# Designing a minibinder for an arginine-rich surface

How can a small protein grip a surface crowded with positive charge? This site on an HxlR family transcriptional regulator from Actinomycetes mixes arginines and lysine with a few nonpolar groups, so a binder must accommodate both.

Target: MRDPVRRAMEICPIEVGVAVAGGDWKMTTVSKLAPGPLRFGELQREVGPVSAKTLTRQLRALETDGVVIRTVYAEVPPRVTYELTEAGMALADIADQLGSWGKKYVGDPADSELRSG

Starting binder, 63 residues in two helices: PPPEIEDIINRIISLIREFAEEEEEEEEGEEGGEEEEEREEDRQDFIFILSDFLDELYEALQA

Modelled complex:
């Protein structure tokens, strides 16, 4: 667990969630891993216009925080997959709700008259 | 050529360009142990990512 995550509990449990999930592409990555394990290229395609450097750094942070498991298969060359832990699956549930909120917040183009903003 | 192969090739090119930029910064006399450790981890990840893209390319070429 990274130090910012550990220290966030001293403030409020909500701040733990923000520290874990608040980085670029992290919640999207968690959401895209919910159906099952993916290889890096598959995950990058699912997440969208994220660079490989950014994605691998976010995955390392998620792995350190116990949200993602990186599995290295002893092959030649090694095959690597990423999947959610139990904690990561719970966070994926939250990601789905956040996505639903975001969709209503900006509105469907066809339903723009419902938007208060 | 199939669109899948073009996509994989473009991802390999982007990967190489991105990590070449990092190597240029390192050659300019980087300092700080934590930054060096992160770059070493990036280099290790680069090898796995490139290997993964090459496997995808090989499989696509077999189709």

All structures and binding outcomes here are computed predictions, not measurements. Mutations always refer to the binder.

## Trial 1: E18K and D55M

Q: Is predicted binding weaker or stronger with E18K and D55M?

A: Much weaker. E18, in helix 1, hydrogen-bonds to target S51 and the backbone of A52 and K53, while D55, in helix 2, grazes target R39. The variant has no reliable pose. Lysine beside target K53 may be repelled.

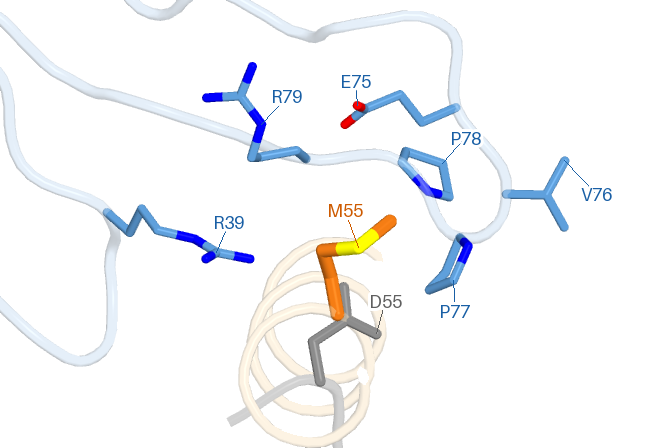
D55M near target R39 and P77, with the old side chain gray, the new one orange and target residues blue. In every panel, a dashed line is a polar contact in that particular model; the text follows the consensus of the predictions, so the two can differ.

## Trial 2: F48L and E59R

Q: Do F48L and E59R reduce predicted affinity?

A: No, it seems to increase, and both carry forward. In helix 2, F48 rests against target R70, P78 and V80, whereas leucine meets V72. Position 59 loses its salt bridge to target R39. Binder S51 gains a hydrogen bond to the target's P78 backbone, and the binder's D52 backbone gains one to R39. Perhaps the smaller leucine lets the helix settle, though neither mutation is isolated.

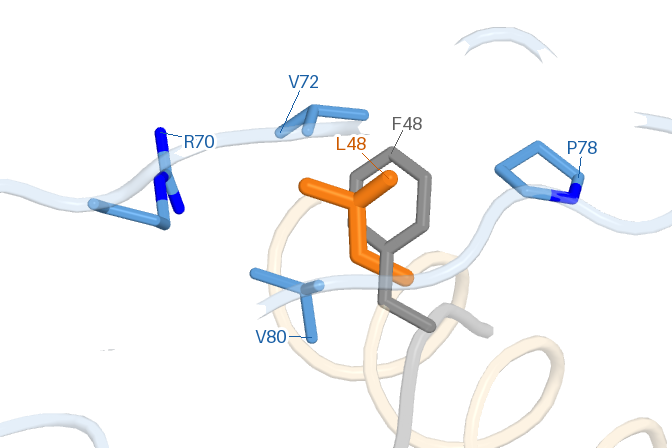
F48L beside target R70, V72, P78 and V80.

## Trial 3: R11Y and E38Q

Q: Could R11Y and E38Q tighten the modelled hold?

A: No, it loosens greatly. R11, in helix 1, hydrogen-bonds to target Q44, and E38, in helix 2, pairs with target R57. Glutamine cannot form that salt bridge and tyrosine may fit poorly, but the variant's placement is too uncertain to tell.

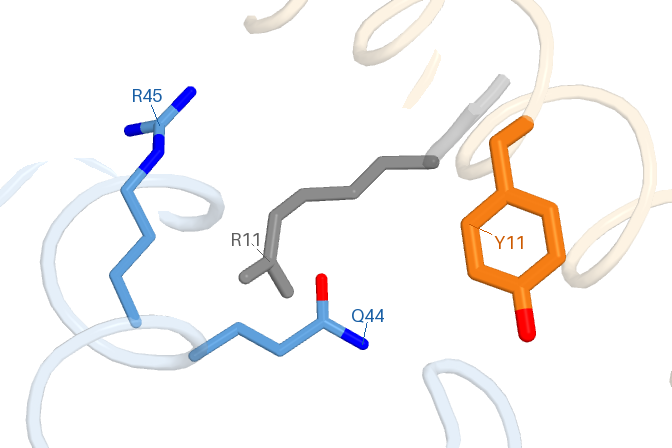
R11Y, laid onto the earlier pose, near target Q44 and R45.

## Trial 4: L15N and E26R

Q: What would you anticipate from L15N and E26R?

A: A large predicted decline. In helix 1, N15 packs against target A52, which leucine only brushes. E26 has no lasting contact, but arginine there approaches target K53 and R57, suggesting repulsion. Binder E18 also loses its hydrogen bonds.

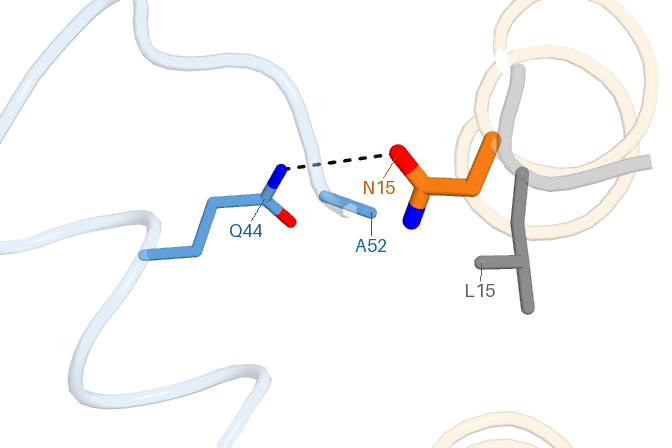
L15N beside target Q44 and A52.

## Trial 5: R11F and E25Q

Q: Do R11F and E25Q improve the modelled fit?

A: No, predicted binding worsens sharply, and no dependable pose emerges. E25, in helix 1, only skims target K53. Phenylalanine cannot replace R11's hydrogen bond to target Q44, and this second aromatic substitution hints that rings suit position 11 poorly.

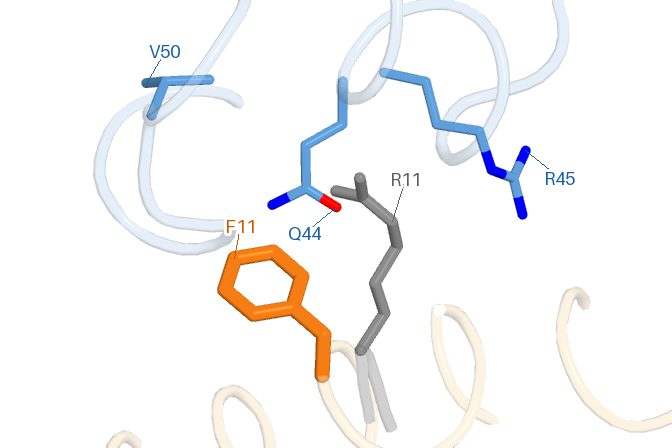
R11F, overlaid on the earlier pose, near target Q44 and R45.

## Trial 6: D7Y and E56W

Q: Relative to the running best, would D7Y and E56W be expected to raise or lower binding?

A: Lower it greatly, most likely. D7 in helix 1 and E56 in helix 2 both form salt bridges with target R45. Neutral aromatics cannot balance that charge, which may explain why the variant finds no convincing position.

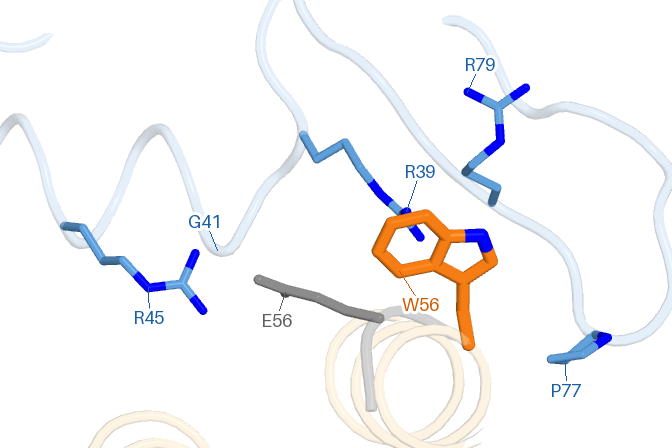
E56W, laid onto the earlier pose, near target R39 and R45.

## Trial 7: R11Q and L15N

Q: With R11Q and L15N, is predicted binding weaker or stronger?

A: Stronger, and both join the running best. R11 sits near the like-charged target R45. Neutral glutamine keeps the hydrogen bond to target Q44 and adds bonds to R45 and the G41 backbone. N15 also bonds to Q44 and packs against A52. Elsewhere, binder E23 pairs with target K53, while binder D7 loses its salt bridge.

The amides plausibly replace repulsion with hydrogen bonding. L15N also appears in trial 4, so its result evidently depends on the accompanying mutation.

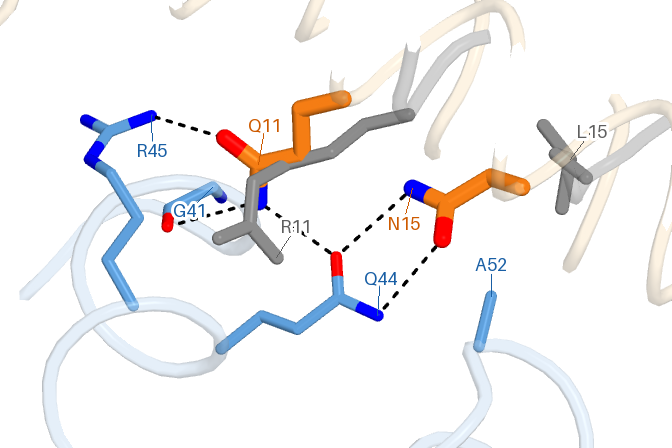
R11Q and L15N beside target G41, Q44, R45 and A52.

## Trial 8: P3D and E56L

Q: Do P3D and E56L reduce computed affinity?

A: Yes, it seems to fall steeply. P3, in the N-terminal loop, lies against target R45, and leucine cannot keep E56's salt bridge to that arginine. With no trustworthy pose, the added aspartate shows no sign of compensating.

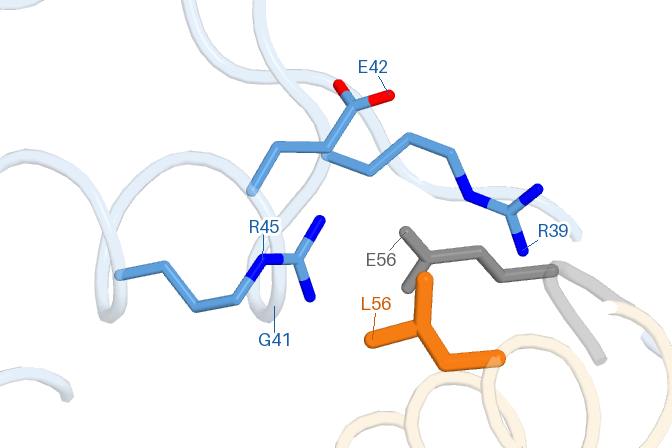
E56L near target R39 and R45.

## Trial 9: P3W and D42Y

Q: Could P3W and D42Y give a tighter predicted hold?

A: No, a far looser one. W3 loses proline's contact with target R45. In helix 2, D42 forms salt bridges with target R57 and R60, whereas tyrosine only packs against target K53 and T56. Packing seems a poor substitute for charge here.

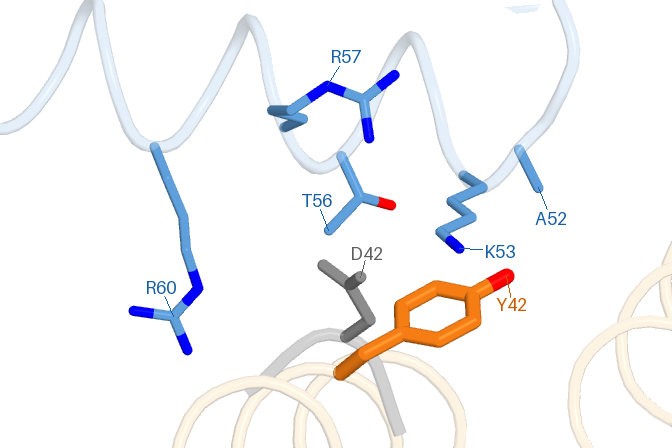
D42Y among target K53, T56, R57 and R60.

## Trial 10: D42Y and E56G

Q: What outcome would you expect from D42Y and E56G?

A: A steep predicted decline, with the pose unresolved. The mutations remove the acids serving target R57, R60 and R45. Glycine may also destabilize helix 2.

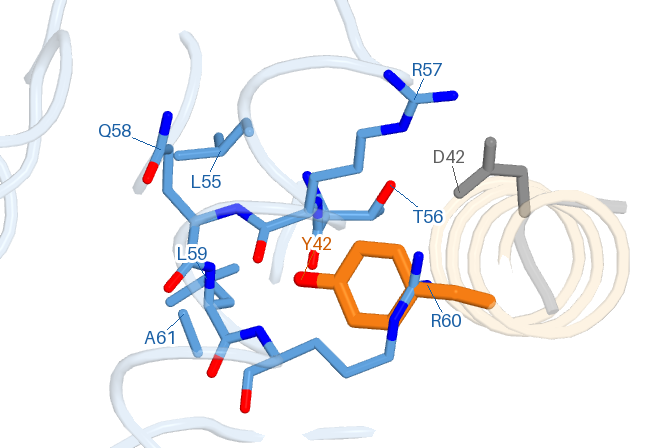
D42Y, overlaid on the earlier pose, near target R57 and R60.

## Trial 11: L48F and D52N

Q: Do L48F and D52N improve modelled complementarity?

A: No, predicted binding worsens greatly. L48 now rests on target R70 and V72. D52, in helix 2, pairs with target R39 and hydrogen-bonds to the V80 backbone. Asparagine keeps the shape without the charge, and phenylalanine reverses a mutation from trial 2. Either could matter, since the variant cannot be placed reliably.

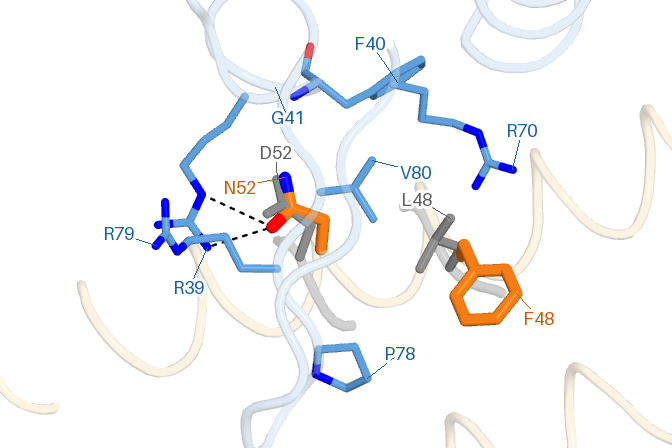
D52N and L48F near target R39, R70 and V80.

## Trial 12: E26Q and D42T

Q: Would E26Q and D42T be expected to raise or lower binding?

A: Lower it substantially. In the running best, E26 forms salt bridges with target K53 and R57. Q26 only brushes K53, and T42 merely grazes K53 and R60. Binder E38 loses its bridge to R57 too, suggesting that these acids work together.

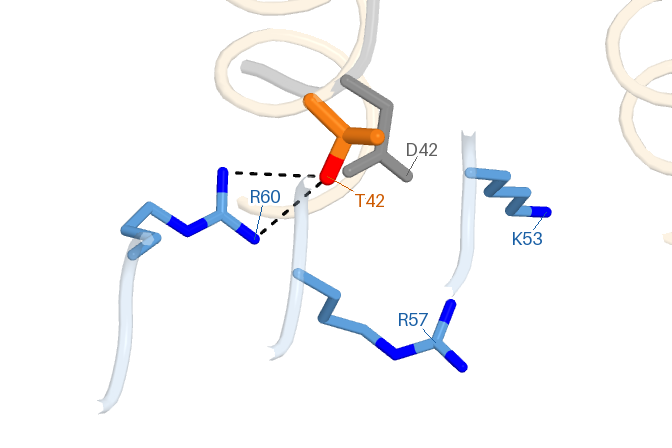
D42T beside target K53, R57 and R60.

## Trial 13: E18N and D52S

Q: Is the binder predicted to be weaker or stronger with E18N and D52S?

A: Weaker. E18 by now makes only glancing contact with target S51, and asparagine makes no steady contact. S52 keeps the hydrogen bond to the target's V80 backbone but loses R39. That retained bond may explain why the decline is milder than with D52N, although the partner mutations differ.

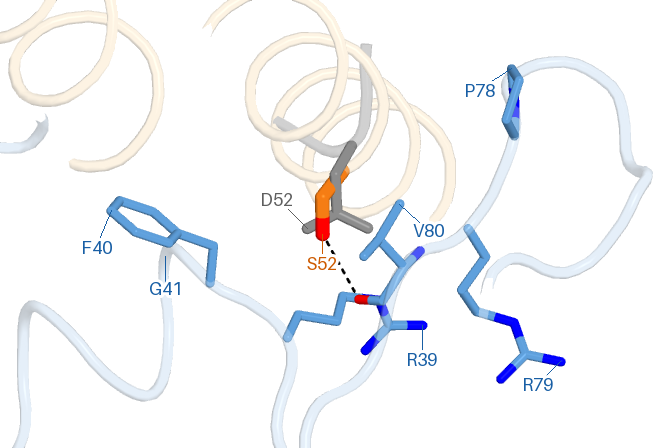
D52S beside target R39 and V80.

## Trial 14: P3D and I49W

Q: Do P3D and I49W reduce predicted affinity?

A: Yes, it seems to drop sharply. D3 loses contact with target R45. In helix 2, I49 packs against target F40 and T56. Tryptophan keeps F40 but trades T56 for A52, which binder F46 no longer touches. The larger ring may crowd this patch.

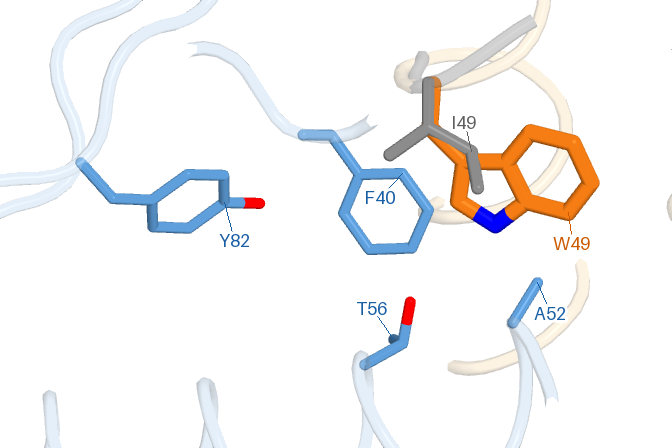
I49W among target F40, A52 and T56.

## Trial 15: D42E and D52E

Q: Could D42E and D52E tighten the computed hold?

A: No, it becomes far looser, with no credible pose. Both mutations preserve charge but add a methylene group. The aspartates' salt bridges to target R57, R60 and R39 may therefore depend on reach, at one position or both.

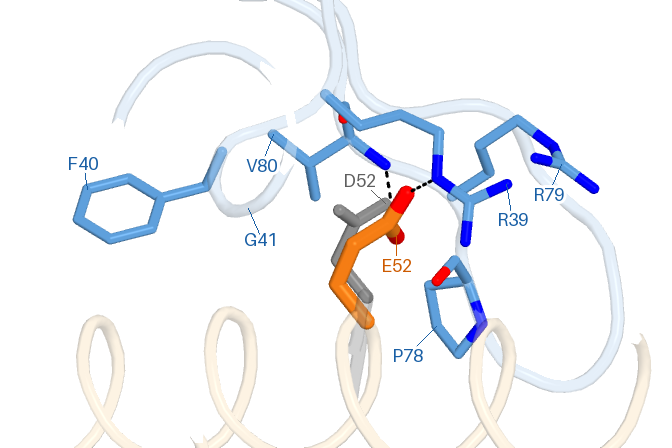
D52E near target R39 and V80.

## Trial 16: I8E and E56R

Q: If you tried I8E and E56R, what would you anticipate?

A: A large predicted decline. I8, in helix 1, scarcely meets target R45, while E56 pairs with it. Arginine at 56 would set like charges together, a plausible cause, though the pose is too uncertain to confirm it.

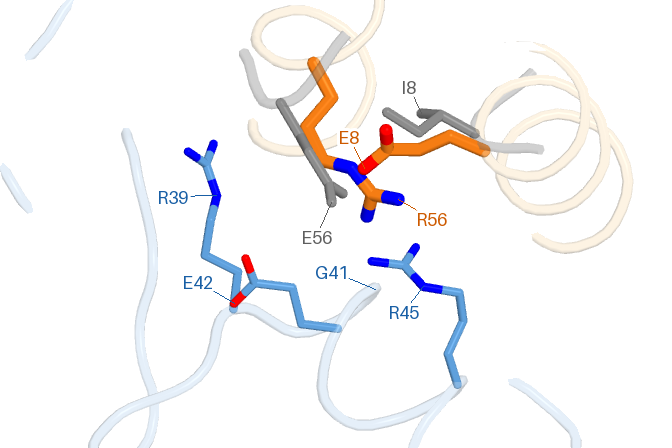
E56R and I8E near target R39 and R45.

## Trial 17: D42N and F53Y

Q: Do D42N and F53Y improve the modelled interface?

A: No, predicted binding is much worse. N42 loses aspartate's salt bridges and only brushes target R60. Y53, in helix 2, keeps phenylalanine's packing on target F40 and G41 and adds a hydrogen bond to Q44. Binder Q11 and N15 lose their bonds to Q44, so the hydroxyl may be competing with them.

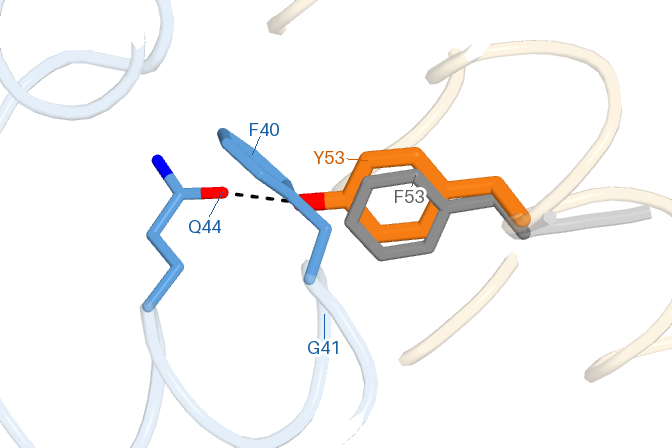
F53Y beside target F40, G41 and Q44.

## What this target wants

The best design comes from trial 7 and carries R11Q, L15N, F48L and E59R. It has a confidently modelled interface and is predicted to bind far better than the start.

Final binder: PPPEIEDIINQIISNIREFAEEEEEEEEGEEGGEEEEEREEDRQDFILILSDFLDELYRALQA

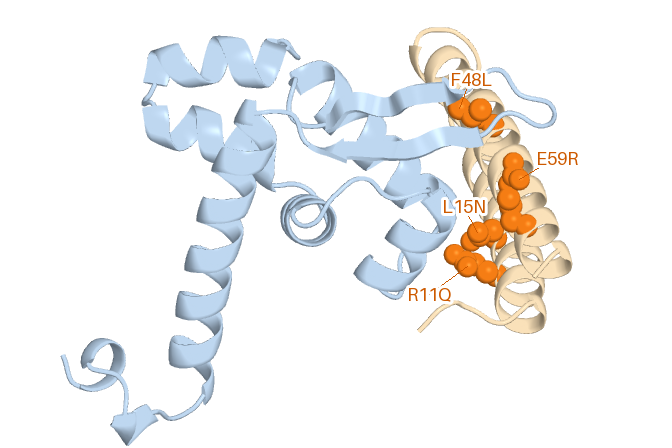
The final complex, with the target pale blue, the binder pale orange and changed side chains as orange spheres.

Because mutations come in pairs, lessons about single positions are inferences. The predictions favor well-placed acids on the binder: D42 for target R57 and R60, D52 for R39, and E56 for R45. Binder E23, E26, E38, E41 and D45 extend this network across target K53, R57, R60 and R70.

They also favor neutral amides at binder 11 and 15 around target Q44, and moderate nonpolar side chains: binder L48 against target V72, with binder I49 and F53 against target F40. Binder R59 lies near the like-charged target R39, so the contacts do not explain any benefit from it.

The predictions argue against neutralizing the key acids, lengthening both aspartates, placing positive charge at binder 18, 26 or 56, and putting aromatics at 11 or tryptophan at 49.